Researcher: A glutamate stands out at this site, lying beside a hydrophobic patch between helices and meeting both a lysine and a tryptophan of the starting nanobody. It belongs to our target, the Mu-like prophage protein gpG from Moraxella, possibly just one domain of it.

The target sequence is: MTQITIDISNDLPLLQDNVETLTEKLGDLTPLMQAIGSLLEGSTRQRFLDKKAPDSTSWANLMPSTQTQKGNNNILVKSGDLISSITNHADKYSVTVGTPETYGVYHQFGTDKMTARPFLGLSDDDKEEIYELINEILMDD

The starting nanobody is: QVQLVESGGGLVQAGGSLRLSCAASGFTFRIFIMYWYRQAPGKEREWVAAIWAVGDKTEYADSVKGRFTISRDNAKNTVYLQMNSLKPEDTAVYYCYVNIDGEYWGQGTQVTVSA

Modelled complex:
Amino acid sequence: MTQITIDISNDLPLLQDNVETLTEKLGDLTPLMQAIGSLLEGSTRQRFLDKKAPDSTSWANLMPSTQTQKGNNNILVKSGDLISSITNHADKYSVTVGTPETYGVYHQFGTDKMTARPFLGLSDDDKEEIYELINEILMDD
Amino acid sequence: QVQLVESGGGLVQAGGSLRLSCAASGFTFRIFIMYWYRQAPGKEREWVAAIWAVGDKTEYADSVKGRFTISRDNAKNTVYLQMNSLKPEDTAVYYCYVNIDGEYWGQGTQVTVSA
Repeated sequence: MTQITIDISNDLPLLQDNVETLTEKLGDLTPLMQAIGSLLEGSTRQRFLDKKAPDSTSWANLMPSTQTQKGNNNILVKSGDLISSITNHADKYSVTVGTPETYGVYHQFGTDKMTARPFLGLSDDDKEEIYELINEILMDD
Repeated sequence: QVQLVESGGGLVQAGGSLRLSCAASGFTFRIFIMYWYRQAPGKEREWVAAIWAVGDKTEYADSVKGRFTISRDNAKNTVYLQMNSLKPEDTAVYYCYVNIDGEYWGQGTQVTVSA
């Protein structure tokens, strides 16, 4: 299993600062964490379309040389299975996004023969979108 | 319980337009990304479009970019798919989808585009 876990106390300080207000508005934080999980699945799948890591670095820029370009074609064939397997699980204070596909670990971290093409991570754009969602809830009296 | 109900499908000639609706209930609609998928006969279900909960962020499959527009009305708990310049290859059952604690699909609405 290749995955990341987002914990509100460590990763989302705007959410942590507003836990009581958000709980009053929603009854429970679990639906918000589920929505964040769904958001992160969407952004993770988008990275396959954009061929970019969470830090916006292009996967092509992560390749060591042009002589390894043949591996890039094989990655495109396997990416469909990987994209369709992206899932999340959320509880009251955390969300995990990942894939059970064994190819996911090779894609994320690379191997001796294959350069990493990261897709899991909490990007700056992800944080902005999450905070926009949180702010909408806080302002919706 | 989560419920998604699509409507607005039908038979249309190539070049025509249709607008699909998906009425949602049983969850906090306004905070979730909503999706449209479609499935042509004998083919796998494929993603068509997504709309984020806030901001006007939308994404489209390459095959529909510039022709289809996804939108939402959070006051009505409804997501829409405006389909313009329809082609016979757009013929499919169209499904509304959301991922909450698992996958939830509507029953679908048939779109048939004739030459």

Modeller: That glutamate is target E129, numbering each chain sequentially rather than by an antibody scheme. Every structure and outcome here is computed, and none rests on a binding measurement.

Researcher: What does K57Y, in CDR2, do?

Modeller: It is far inferior to the starting design by the score. Binder K57 forms a salt bridge with target E129, and with tyrosine no reliable pose emerges. Losing the positive charge is a likely cause.

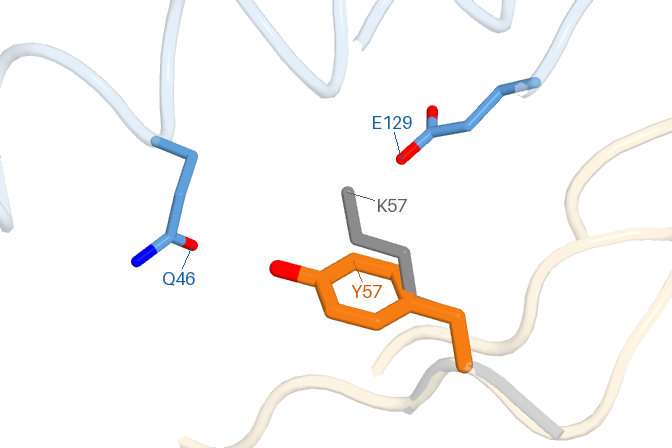
K57Y laid onto the earlier pose near target Q46 and E129, with the old side chain gray, the new one orange and target residues blue. In every panel, a dashed line is a polar contact in that particular model; only those that persist from model to model count as bonds in the text.

Researcher: And D101Y, in CDR3?

Modeller: Also far inferior. The aspartate only grazes target Q34, yet tyrosine leaves the binding position uncertain. So slight a contact does not explain this.

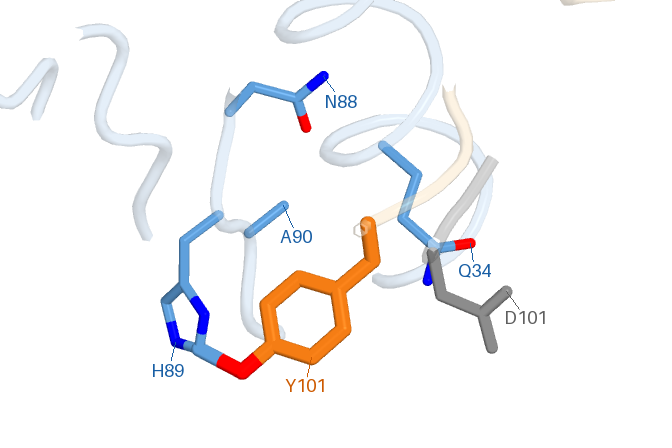
D101Y with target Q34, N88, H89 and A90.

Researcher: How does K57I fare?

Modeller: The score puts it far below the start. Isoleucine cannot pair with target E129 either, and again no dependable pose forms. Aromatic and aliphatic replacements both falling short suggests that charge matters here.

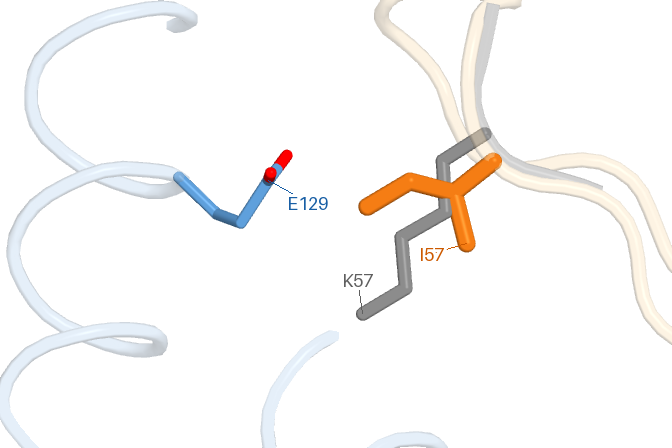
K57I with target E129.

Researcher: What about N99S, in CDR3?

Modeller: It is superior by the score and becomes the current lead. Serine keeps asparagine's hydrogen bond to target E41 and adds a backbone hydrogen bond to target S38, which binder F32 now packs against too. The shorter side chain may let the loops settle closer to the helix.

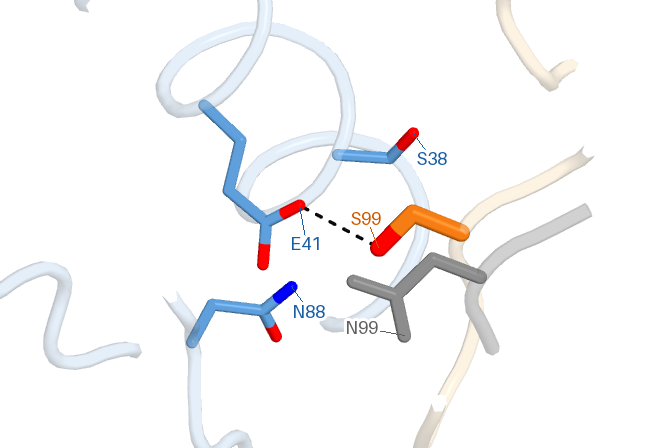
N99S with target S38, E41 and N88.

Researcher: With S99 in place, what does D101V give?

Modeller: A far inferior design. The faint contact with target Q34 gives way to an unresolved pose. Valine is small, so tyrosine's bulk is probably not the whole problem at this position.

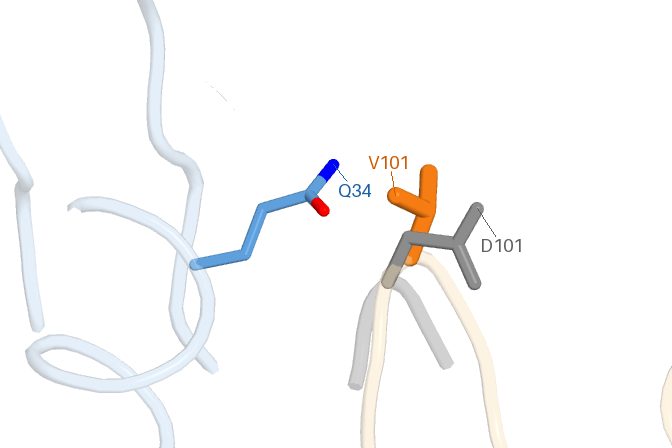
D101V with target Q34.

Researcher: And I31V, in CDR1?

Modeller: It is far inferior to the current lead. Binder I31 rests on target A35, L133 and I137, bridging two helices. Valine is just one carbon smaller but yields no trustworthy pose, suggesting that this hydrophobic patch needs a close fit.

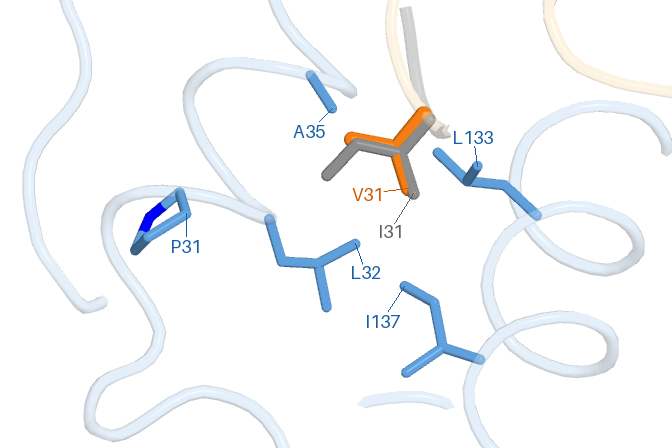
I31V with target P31, L32, A35, L133 and I137.

Researcher: What happens when a round combines T28I and E59Q?

Modeller: The pair is far superior by the score, and both carry forward. In CDR1, T28 has no lasting contact, whereas I28 packs against target P31. In CDR2, glutamine lies against target Q46 as glutamate does, but drops a negative charge near an acidic target. Either could help, and their shares cannot be separated.

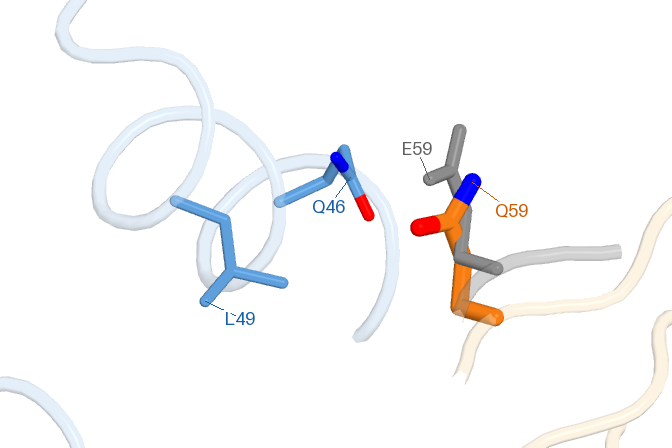
E59Q with target Q46 and L49.

Researcher: How about I31L with F32I, both in CDR1?

Modeller: That is inferior to the current lead. Leucine keeps target A35 and I137 but loses L133, while I32 keeps target A35 and S38 but loses Q34. Binder I33 gains packing and a backbone hydrogen bond with target S38 as S99 loses its own bond there, and binder D101 hydrogen-bonds to target H89. These gains apparently do not offset the losses.

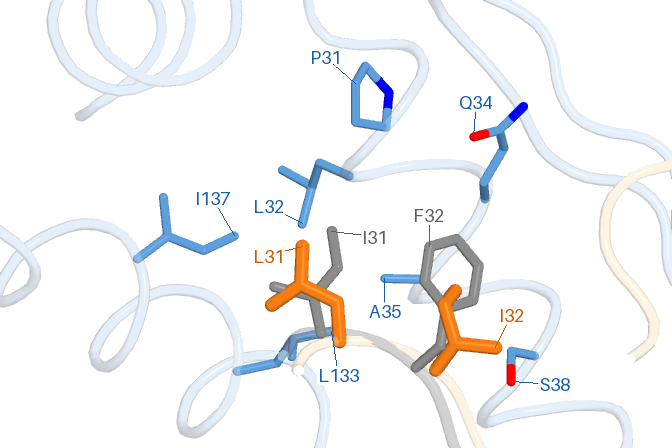
I31L and F32I with target P31, Q34, A35, S38, L133 and I137.

Researcher: What does D101R do?

Modeller: By the score it is far inferior. Arginine, in place of the aspartate skimming target Q34, produces no credible pose. With aromatic, aliphatic and basic replacements all costly, D101 may support the shape of CDR3, though its contacts cannot show that.

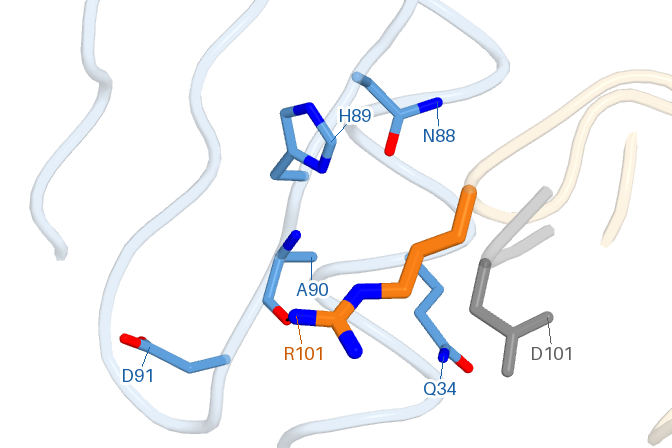
D101R with target Q34, N88, H89, A90 and D91.

Researcher: And S99D?

Modeller: Far inferior as well. Serine's hydrogen bonds to target S38 and E41 vanish, and aspartate puts a negative charge beside E41. Asparagine is similar in size and bonds to that glutamate, so repulsion is the likelier cause.

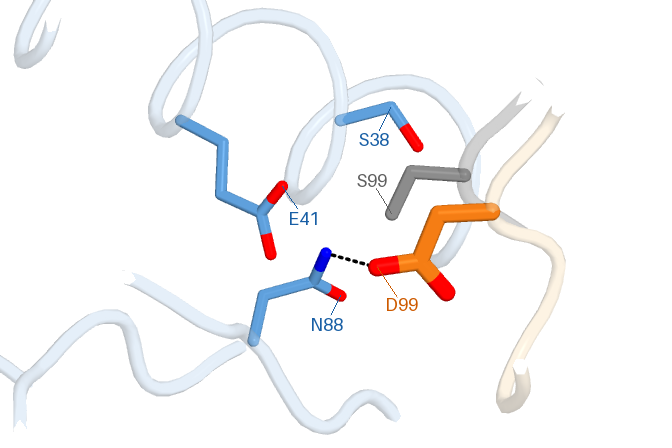
S99D with target S38, E41 and N88.

Researcher: What comes of F32N with Y35F, in CDR1?

Modeller: The result is far inferior by the score. Binder F32 covers target Q34, A35 and S38, while binder Y35 brushes target S38, G42 and R45. Without the first's ring and the second's hydroxyl, the pose is uncertain, and either loss could be responsible.

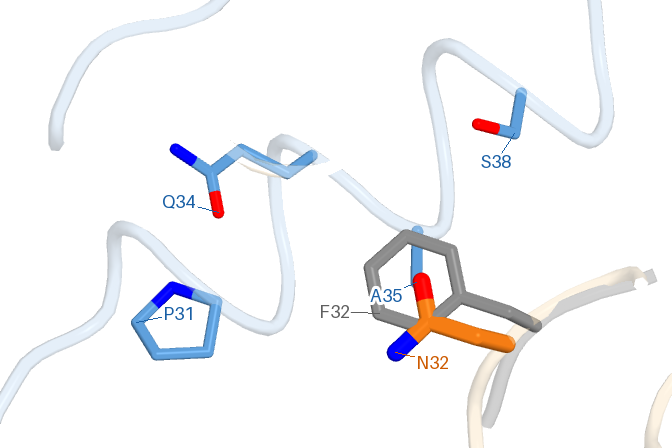
F32N with target P31, Q34, A35 and S38.

Researcher: And F32L with I100Y?

Modeller: This round is far inferior too. Binder F32 and CDR3's I100 both lean on target Q34, and shrinking one while enlarging the other leaves no reliable pose. Their shared fit may be disturbed, but neither replacement is isolated.

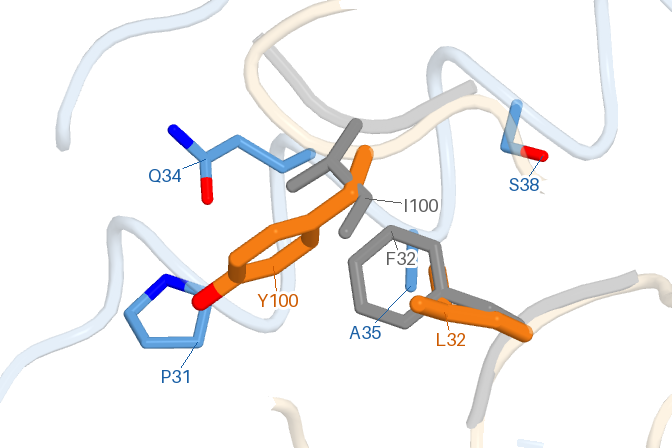
F32L and I100Y with target P31, Q34, A35 and S38.

Researcher: What about I31L with I33E, in CDR1?

Modeller: They are far inferior to the current lead. Leucine reaches target P31 and keeps I137 but leaves A35 and L133. Binder I33 packs on target L39, whereas glutamate merely skims S38, L39 and G42. Binder W52 loses target G42 and trades its hydrogen bond to E129 for packing. Reduced hydrophobic contact and an acid near E129 could both contribute.

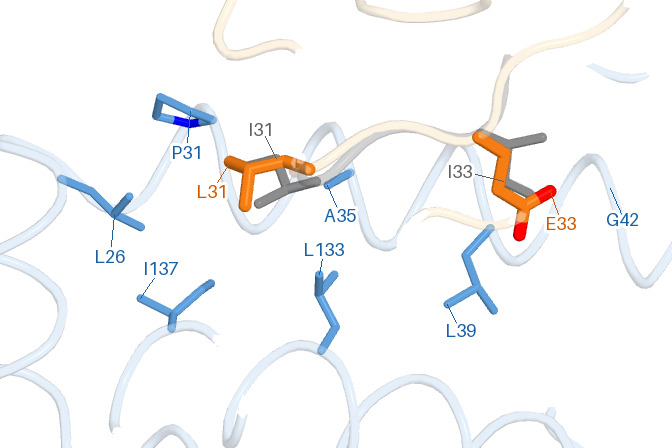
I31L and I33E with target L26, P31, A35, L39, G42, L133 and I137.

Researcher: How do I31F and Y35T fare together?

Modeller: The score rates them far inferior. Phenylalanine retains target A35, L133 and I137 and adds L26, while threonine loses tyrosine's light contacts. The ring may fit awkwardly or the tyrosine may matter structurally, but the contacts leave the drop unexplained.

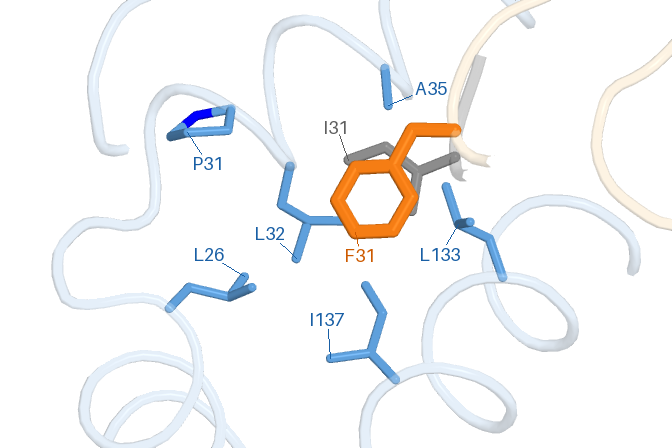
I31F with target L26, P31, L32, A35, L133 and I137.

Researcher: And A53W, in CDR2, with I100H?

Modeller: That pair is far inferior. Alanine hardly reaches target L133, whereas tryptophan packs against L39, E129 and L133. Histidine replaces packing on target Q34 with a hydrogen bond, and binder S99 gains one to target N88. Binder V54 loses target E132, which might reflect crowding in CDR2, but these mostly added contacts do not account for the result.

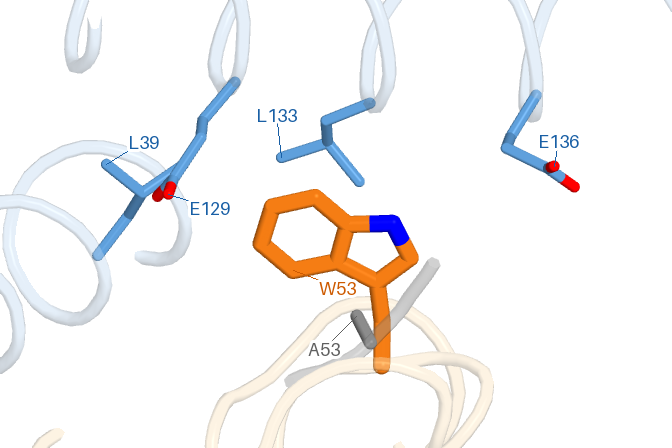
A53W with target L39, E129, L133 and E136.

Researcher: What does I33R do?

Modeller: It is superior by the score and joins the current lead. Arginine's hydrocarbon stem preserves isoleucine's packing on target L39, and its charged tip forms a salt bridge with target E129, which binder K57 gives up. Binder W52 shifts its packing from target G42 to E129, and framework W47 loses target L49. Serving both a hydrophobic and an acidic neighbour with one side chain probably outweighs those losses.

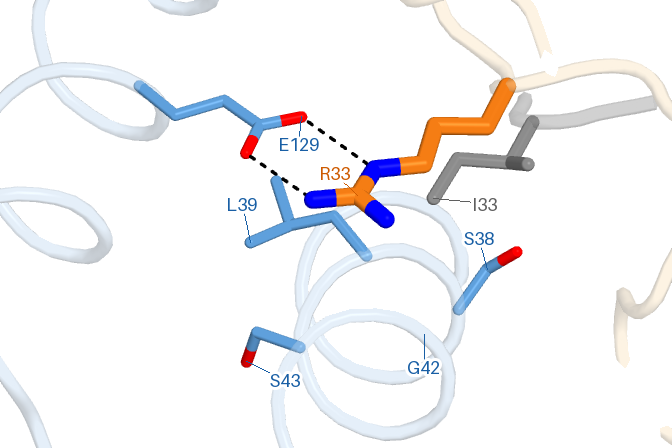
I33R with target S38, L39, G42, S43 and E129.

Researcher: What about V54T, in CDR2, with I100M?

Modeller: They are about level by the score, so the current lead stays. Of valine's contacts with target E132, L133 and E136, threonine keeps only E136. Methionine only grazes target Q34 and N88, where isoleucine packs on Q34. Binder D56 nears the like-charged target E132, binder Q59 loses a hydrogen bond to target Q46, and W47 regains target L49. It is unclear why the losses cost so little.

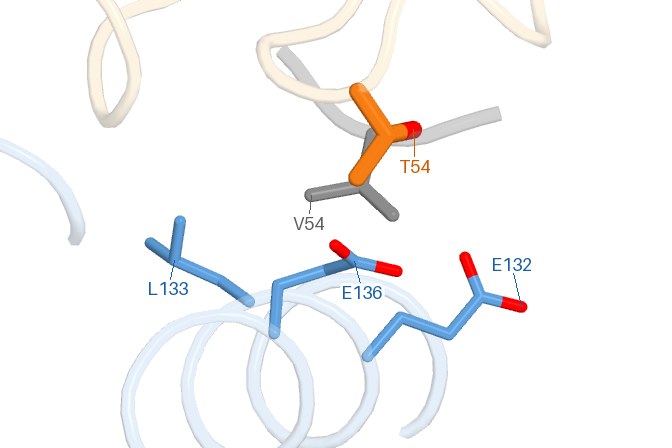
V54T with target E132, L133 and E136.

Researcher: And A53P?

Modeller: It is inferior to the current lead. Proline turns alanine's faint contact with target L133 into packing, but binder R33 loses target L39. The rigid ring may reshape CDR2 at that residue's expense.

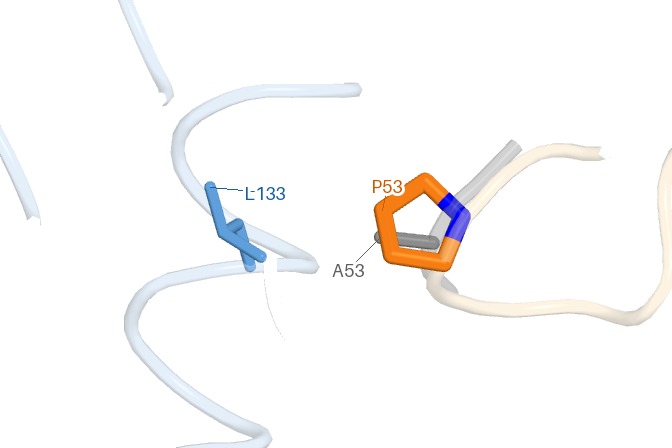
A53P with target L133.

Researcher: Which design is best overall?

Modeller: The one carrying T28I, I33R, E59Q and N99S. It is far superior to the start by the score, with a confidently predicted interface.

Its sequence is: QVQLVESGGGLVQAGGSLRLSCAASGFIFRIFRMYWYRQAPGKEREWVAAIWAVGDKTQYADSVKGRFTISRDNAKNTVYLQMNSLKPEDTAVYYCYVSIDGEYWGQGTQVTVSA

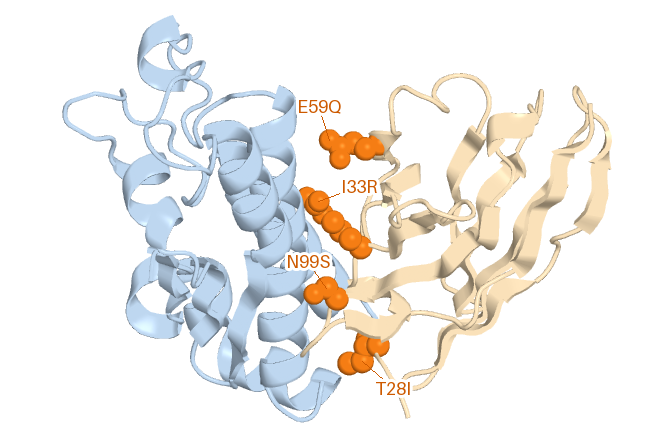
The final complex, with the target pale blue, the binder pale orange and side chains that differ from the start as orange spheres.

Researcher: What does this target want from a binder?

Modeller: The predictions favor a close hydrophobic fit from CDR1: I31 on target P31, A35, L133 and I137, F32 on target Q34, A35 and S38, and I28 on target P31. They favor positive partners for the acids, with R33 spanning target L39 and E129, and R30 pairing with target D140. Binder W52 also engages E129, while positions 54 and 100 appear to allow some variation. Neutral polar side chains suit target E41 and Q46, through S99 and Q59, although Q59 and I28 are only assessed together.

They argue against an acid at binder position 99 and probably 33, shrinking I31, proline at 53, replacing D101, and leaving target E129 without a positive partner. Bulky replacements that add contacts are no guarantee of better predicted binding.